# Designing a minibinder against a Streptomycetaceae acyl carrier protein

This site on an acyl carrier protein from Streptomycetaceae posed a problem of mixed chemistry. Leucines, a valine and a tyrosine lay among two arginines, an aspartate and small hydroxyl groups, so a binder had to cover nonpolar surface without leaving polar groups buried and unpaired. All structures and binding outcomes described here were computed, not measured.

Target sequence: MLAVWRTVIGSDLGPDDHFFEVGGNSLLAVRLLTAVRDAGFGSVSLRELYAHPSPAALAAGLSAPATPSAASGPAARG

Starting binder, 94 residues: SLREVIPVIIASILDIIMEPASEKQVEAQAKKFAKLGPGFGYIYRRMARFALKYSKSATFDLLDEALEIYMNHSDVNVILKKISRVVDRLEAAN

Structure prediction before any mutation:
């Protein structure tokens, strides 16, 4: 999971780094999800990425309840 | 290729989910997509108005289906037709 994120975003991000804090945007989200599916992580949805916007949280969310991200104010980093 | 416009449209609708656009902004953006090829303005307008009218949850359903269609088809006209049918179906369900 983390290796796919690093390839698409072009940054040396960690497993808990927030997608929109490390240079993510809506187009990169679409491209990331395409790459994640191509790498064989199964059916990963845009809904799941936006609910769990880190490599670790997305990986955990594919088999367990979401971690809330609303408290950090994701709109602040556009 | 013209197929690569589809991810840009999906991304534009994701932006509307996060910060809703006005009807005027939707029409301006649809005209920009229309200049890229036949059908792009129409499909953007349909999807954007869906995002403004219905829930974020319903709009994510639309976008996830649109992405699946994009990934499974190579012909842009097939992709546009199938996405239009998804919009029709989801509108009827809401």
């Amino acid at each position: 999971m983390l290796a796919v994120w690093r390839t698409v975003i072009g940054s040396d991000l960690g497993p808990d780094d927030h997608f929109f804090e490390v240079g993510g945007n809506s187009l990169l989200a679409v491209r990331l999800l395409t790459a994640v599916r191509d790498a064989g992580f199964g059916s990963v949805s845009l809904r799941e990425l936006y609910a769990h916007p880190s490599p670790a949280a997305l990986a955990a969310g594919l088999s367990a309840p979401a971690t809330p991200s609303a408290a950090s104010g994701p709109a602040a980093r556009g | 290729s013209l197929r690569e416009v589809i991810p840009v449209i999906i991304a534009s609708i994701l932006d509307i989910i996060m910060e809703p656009a006005s009807e005027k902004q939707v029409e301006a953006q649809a005209k920009k997509f229309a200049k890229l090829g036949p059908g792009f303005g129409y499909i953007y307008r349909r999807m954007a108005r869906f995002a403004l009218k219905y829930s974020k949850s319903a709009t994510f359903d639309l976008l996830d289906e649109a992405l699946e269609i994009y990934m499974n088809h190579s012909d842009v006209n097939v992709i546009l037709k199938k996405i239009s049918r998804v919009v029709d179906r989801l509108e009827a369900a809401n």

The binder met the target through its helices 1 and 4. Each trial mutated the reference, meaning the best design up to that point, and was compared with it.

## F60→M

With F60→M in place, the binder was predicted to match the reference. On helix 4, F60 had rested against the target's L46, R47 and Y50. Methionine kept the first two and lost Y50, suggesting that a flexible nonpolar chain could stand in for the ring. F60 was retained.

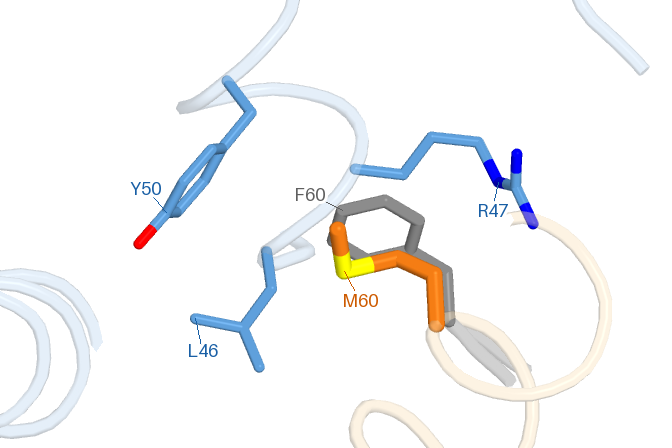
F60→M beside target L46, R47 and Y50, with the old side chain gray, the new one orange and the target's residues blue. Throughout, dashed lines are the polar contacts of just the one model drawn; the text counts only contacts that most of the models share.

## L67→F

The binder bearing L67→F was predicted to stick to the target better than the reference. Leucine, on helix 4, had touched target L33 and L46. Phenylalanine gave up L46 but spanned V30, L33, T34 and R37, and its broader coverage of this target helix probably explained the gain. This design became the reference.

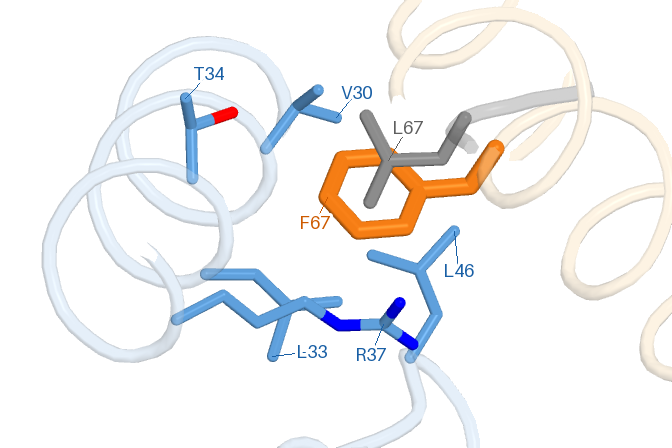
L67→F with target V30, L33, T34, R37 and L46.

## L14→Y

Predicted binding strength for the L14→Y variant was lower than for the reference. From helix 1, leucine had reached target S26, L46 and Y50. Tyrosine kept S26 and met F20 but left the other two, perhaps because its long, rigid side chain could not fit the same space. A new hydrogen bond from binder K56 to target Y50 did not make up the difference, and L14 stayed.

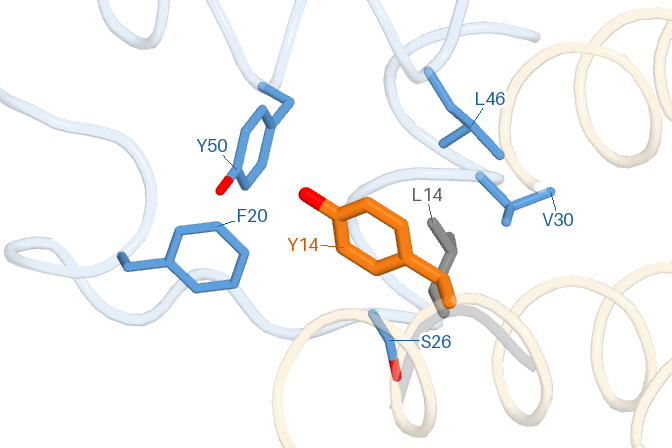
L14→Y with target F20, S26, V30, L46 and Y50.

## F60→E

With F60→E in place, the modelled binder underperformed the reference. Glutamate formed a salt bridge with target R47 but surrendered the ring's packing against L46, R47 and Y50. Since methionine had been tolerated, the likely cost was putting a charge where nonpolar cover was needed. The mutation was dropped.

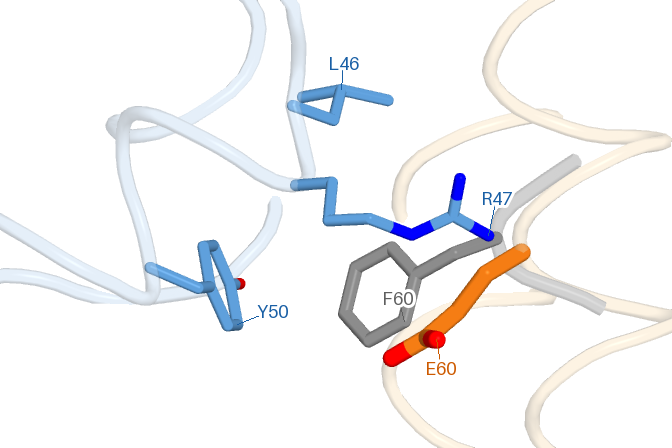
F60→E with target L46, R47 and Y50.

## M71→Y

The binder carrying M71→Y was expected to hold the target more tightly than the reference. Methionine, further along helix 4, had lain against target T34 and R37. Tyrosine preserved both contacts and added a hydrogen bond to D38. A ring tipped with a hydroxyl plausibly suited this more polar end of the site, and Y71 was carried forward.

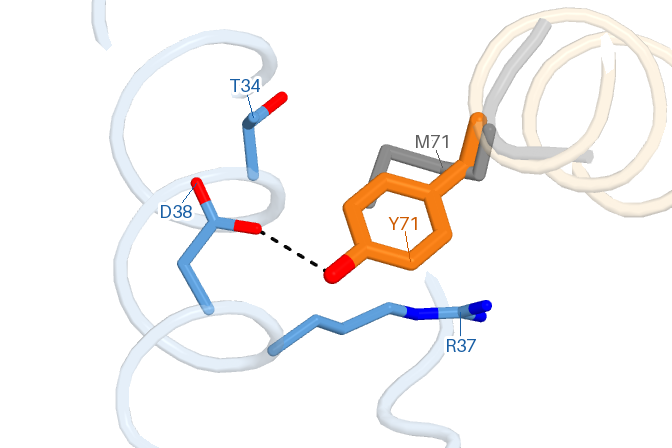
M71→Y with target T34, R37 and D38.

## M18→K + E68→D

Computed binding strength for M18→K + E68→D was higher than for the reference. On helix 1, M18 had touched target Y50, whereas lysine found no lasting partner. On helix 4, the shorter aspartate kept glutamate's salt bridge to target R37, and nearby binder Y71 gained a hydrogen bond to the backbone of target D38. Neither mutation was tested alone, so neither could take the credit. Both entered the reference.

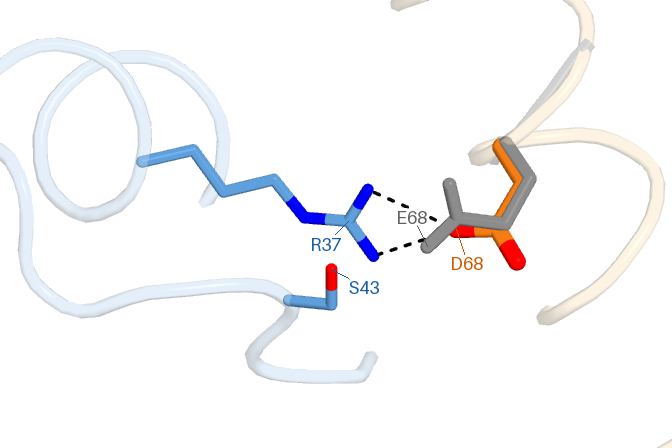
E68→D with target R37 and S43.

## A11→V + D64→T

With A11→V + D64→T in place, the binder was predicted to fall far short of the reference. Valine, on helix 1, added target V30 to alanine's contacts with S26 and L27. On helix 4, D64 had been hydrogen bonding to the backbone of target L46 and R47 and forming a salt bridge with R47; threonine only grazed that stretch. Losing those bonds was a plausible cause, though crowding by valine could not be excluded. Both mutations were discarded.

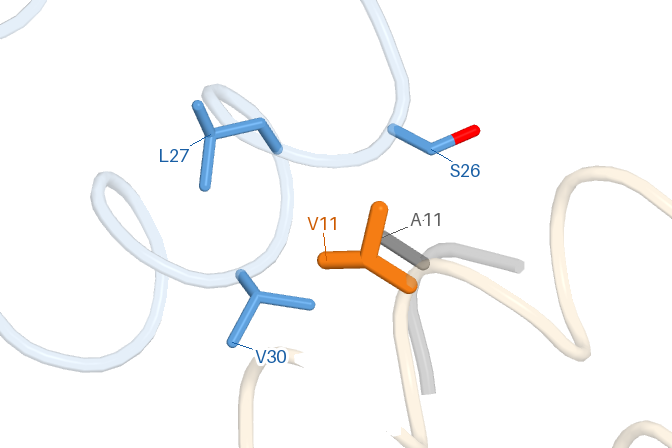
A11→V with target S26, L27 and V30.

## S57→D + F60→W

In the prediction, the binder bearing S57→D + F60→W stuck about as well as the reference. At position 57 on helix 4, a salt bridge to target R47 replaced a backbone hydrogen bond to the same residue. Tryptophan covered target L46, R47 and Y50, as phenylalanine had. The added charge and larger ring brought no net benefit, although opposing effects might have cancelled. The reference was unchanged.

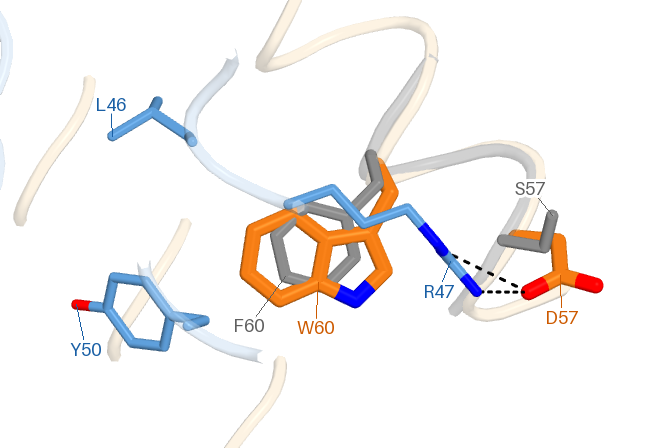
S57→D + F60→W with target L46, R47 and Y50, the old binder laid onto the new pose.

## F67→I

Predicted affinity for the F67→I variant came out below that of the reference. Isoleucine kept target V30 and picked up L46, but lost L33, T34 and R37. As with the original leucine, a smaller aliphatic side chain seemed unable to cover what the ring did. F67 stayed.

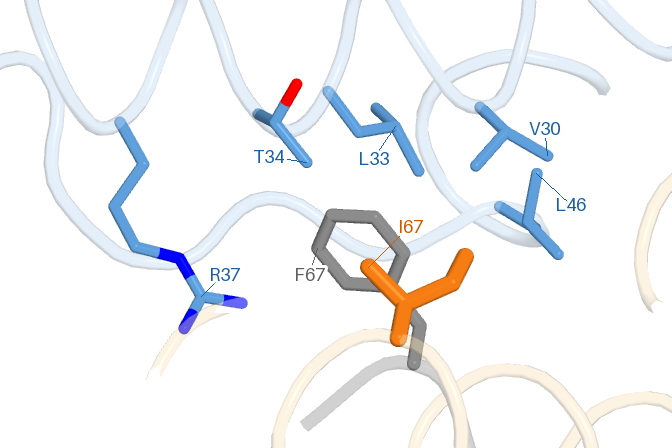
F67→I with target V30, L33, T34, R37 and L46.

## D64→Q

With D64→Q in place, the modelled binder lagged far behind the reference. Glutamine touched target S45 and kept the hydrogen bond to the L46 backbone, but lost both the backbone bond and the salt bridge to R47. A longer, neutral amide apparently could not reproduce aspartate's network, and it was not adopted.

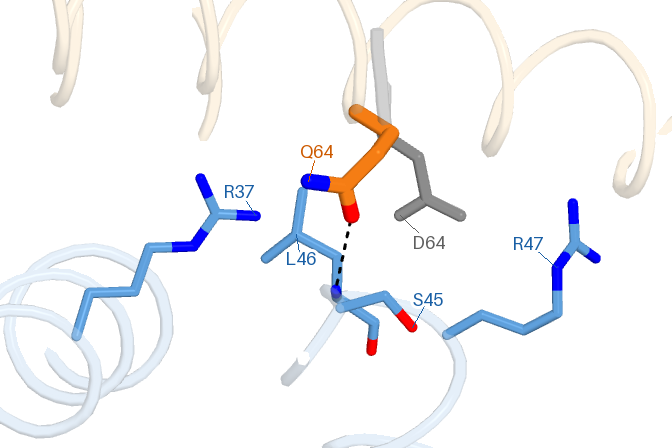
D64→Q with target R37, S45, L46 and R47.

## F67→R

The binder bearing F67→R was predicted to stick far worse than the reference. Arginine touched target L33 and L46 and hydrogen bonded to the V44 backbone, but left V30, T34 and R37. Binder D64 also lost its bonds to target R47. A positive charge was probably ill suited to a largely nonpolar patch bordered by R37, and F67 was kept.

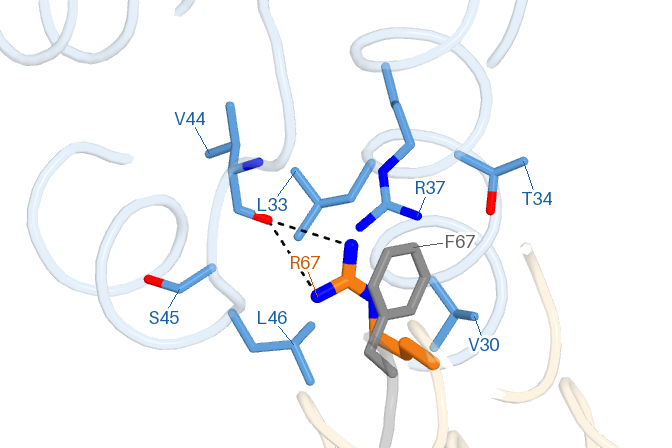
F67→R with target V30, L33, T34, R37, V44, S45 and L46.

## D64→I

Computed binding strength for D64→I was far below that of the reference. The complex could not be modelled reliably, so no new contacts could be assigned. Isoleucine's side chain can neither accept hydrogen bonds from the target backbone nor pair with R47, which likely accounted for the loss. D64 remained.

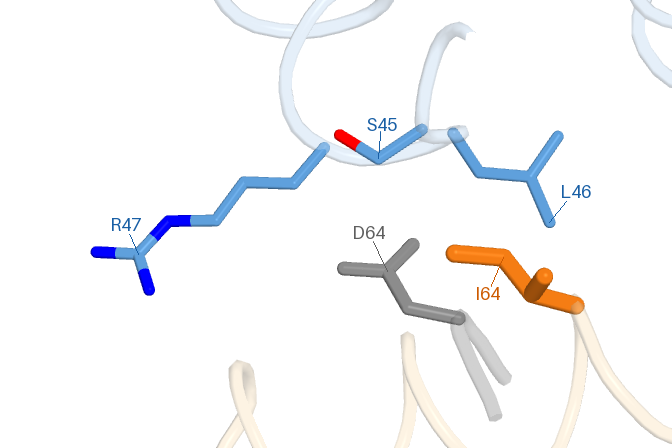
D64→I with target S45, L46 and R47.

## Y71→M

With Y71→M in place, the binder was expected to underperform the reference. Restoring methionine left only the contact with target T34, removing the packing against R37 and D38 and the hydrogen bonds to D38's side chain and backbone. This reversal supported the earlier reading of position 71, and tyrosine stayed.

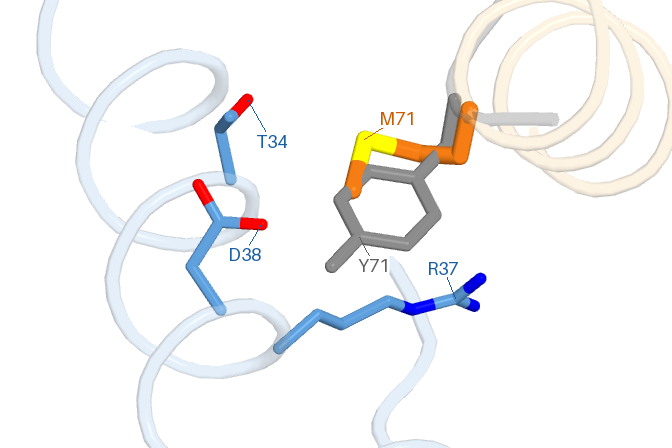
Y71→M with target T34, R37 and D38.

## A11→Y

The binder carrying A11→Y was modelled as holding the target far more weakly than the reference. Tyrosine touched target S26 and L27 just as alanine had, so the contacts did not explain the drop. One possibility was that helix 1 lay too close to the target here to admit a ring. A11 was retained.

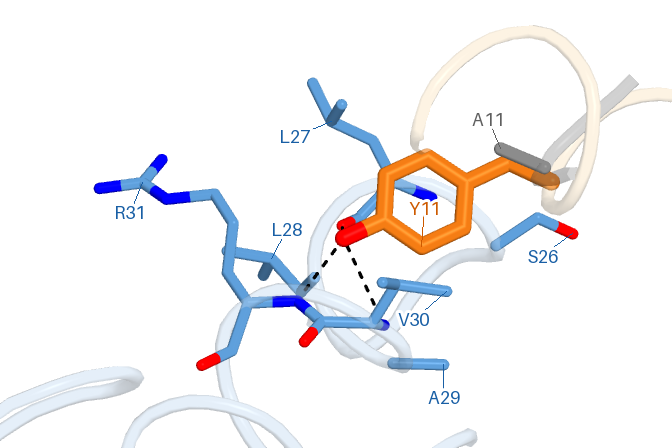
A11→Y with target S26, L27, L28, A29, V30 and R31.

## I10→M

Predicted binding strength for the I10→M variant was about level with the reference. Both side chains reached from helix 1 to target V30, suggesting that this contact needed nonpolar character more than a particular shape. I10 was left in place.

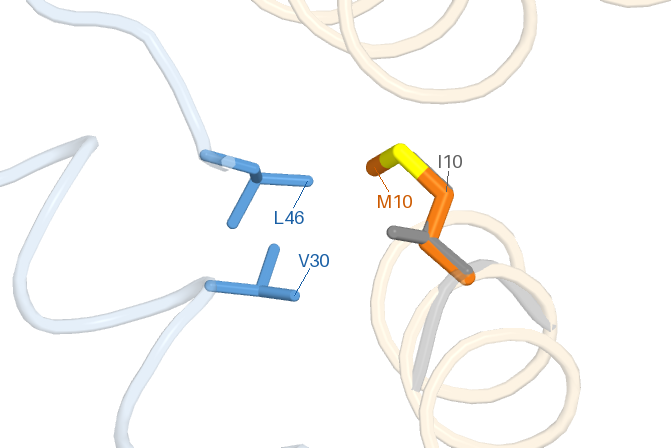
I10→M with target V30 and L46.

## D64→E

With D64→E in place, the binder was predicted to perform far worse than the reference. Glutamate touched target S45 and kept the salt bridge and backbone hydrogen bond to R47, but lost the bond to the L46 backbone. As with glutamine, binder Y71 also lost its bond to the target's D38 backbone. Charge alone was apparently insufficient, with one extra methylene enough to misplace the carboxylate. The reference kept D64.

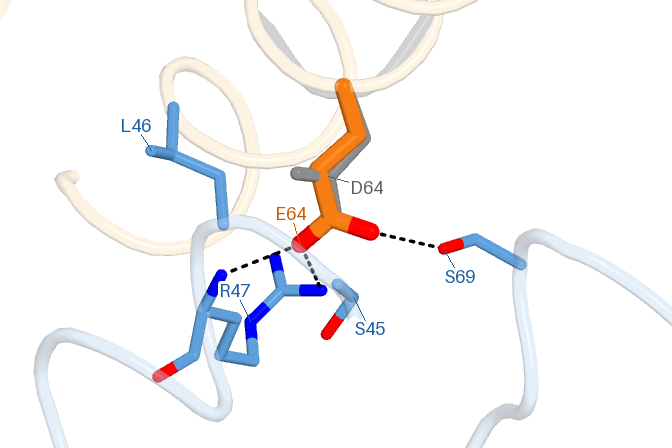
D64→E with target S45, L46, R47 and S69, the old binder laid onto the new pose.

## P7→F + L63→Q

The binder bearing P7→F + L63→Q was expected to stick far less well than the reference. On helix 1, proline had only brushed target L27 and V30; phenylalanine lay against both and R31, while binder I10 lost its contact with V30. On helix 4, glutamine skimmed target L46, as leucine had. The ring may have displaced I10, or glutamine may have disturbed the binder's own packing, but the trial could not separate them. Neither was kept.

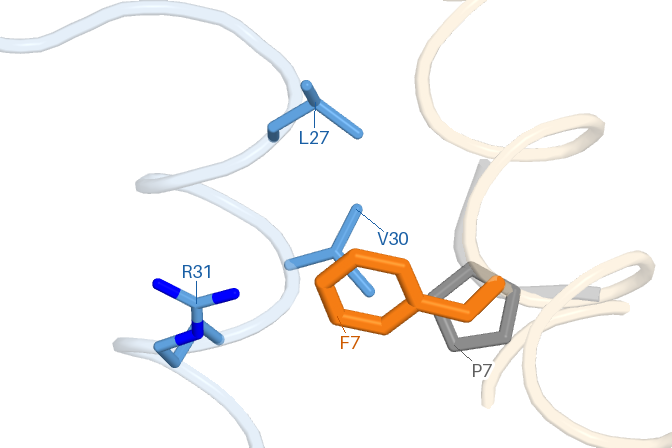
P7→F with target L27, V30 and R31.

## The resulting design

The best design overall combined M18→K + L67→F + E68→D + M71→Y. It was predicted to bind far better than the starting binder, with a confidently modelled interface.

Final sequence: SLREVIPVIIASILDIIKEPASEKQVEAQAKKFAKLGPGFGYIYRRMARFALKYSKSATFDLLDEAFDIYYNHSDVNVILKKISRVVDRLEAAN

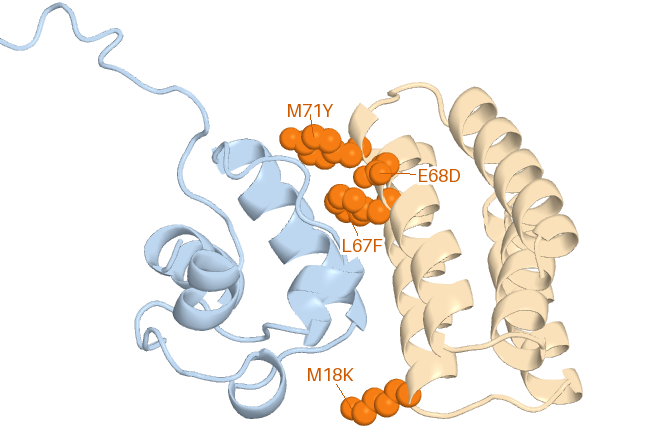
The whole final complex, with the target pale blue, the binder pale orange and the side chains that differ from the start as orange spheres.

## What this target wants from a binder

The predictions favored an aspartate at binder position 64, bonded to the backbone of target L46 and R47 and paired with R47's charge. They also favored two rings on helix 4: phenylalanine at 67 across target V30, L33, T34 and R37, and tyrosine at 71 to hydrogen bond with D38. Position 60 suited a large nonpolar side chain over target L46 and R47. Binder D61 and D68 paired with target R47 and R37 respectively, though their individual contributions were not isolated.

On helix 1, the predictions favored keeping A11 small against target S26 and L27, with leucine at 14 and isoleucine or methionine at 10. Binder D15 hydrogen bonded to target S26 but was never varied.

The changes to avoid were replacing D64, even with glutamate, putting tyrosine at 11 or 14, and using a smaller aliphatic residue at 67. Glutamate at 60 and arginine at 67 each made a new polar bond yet weakened predicted binding, so those positions were best kept nonpolar.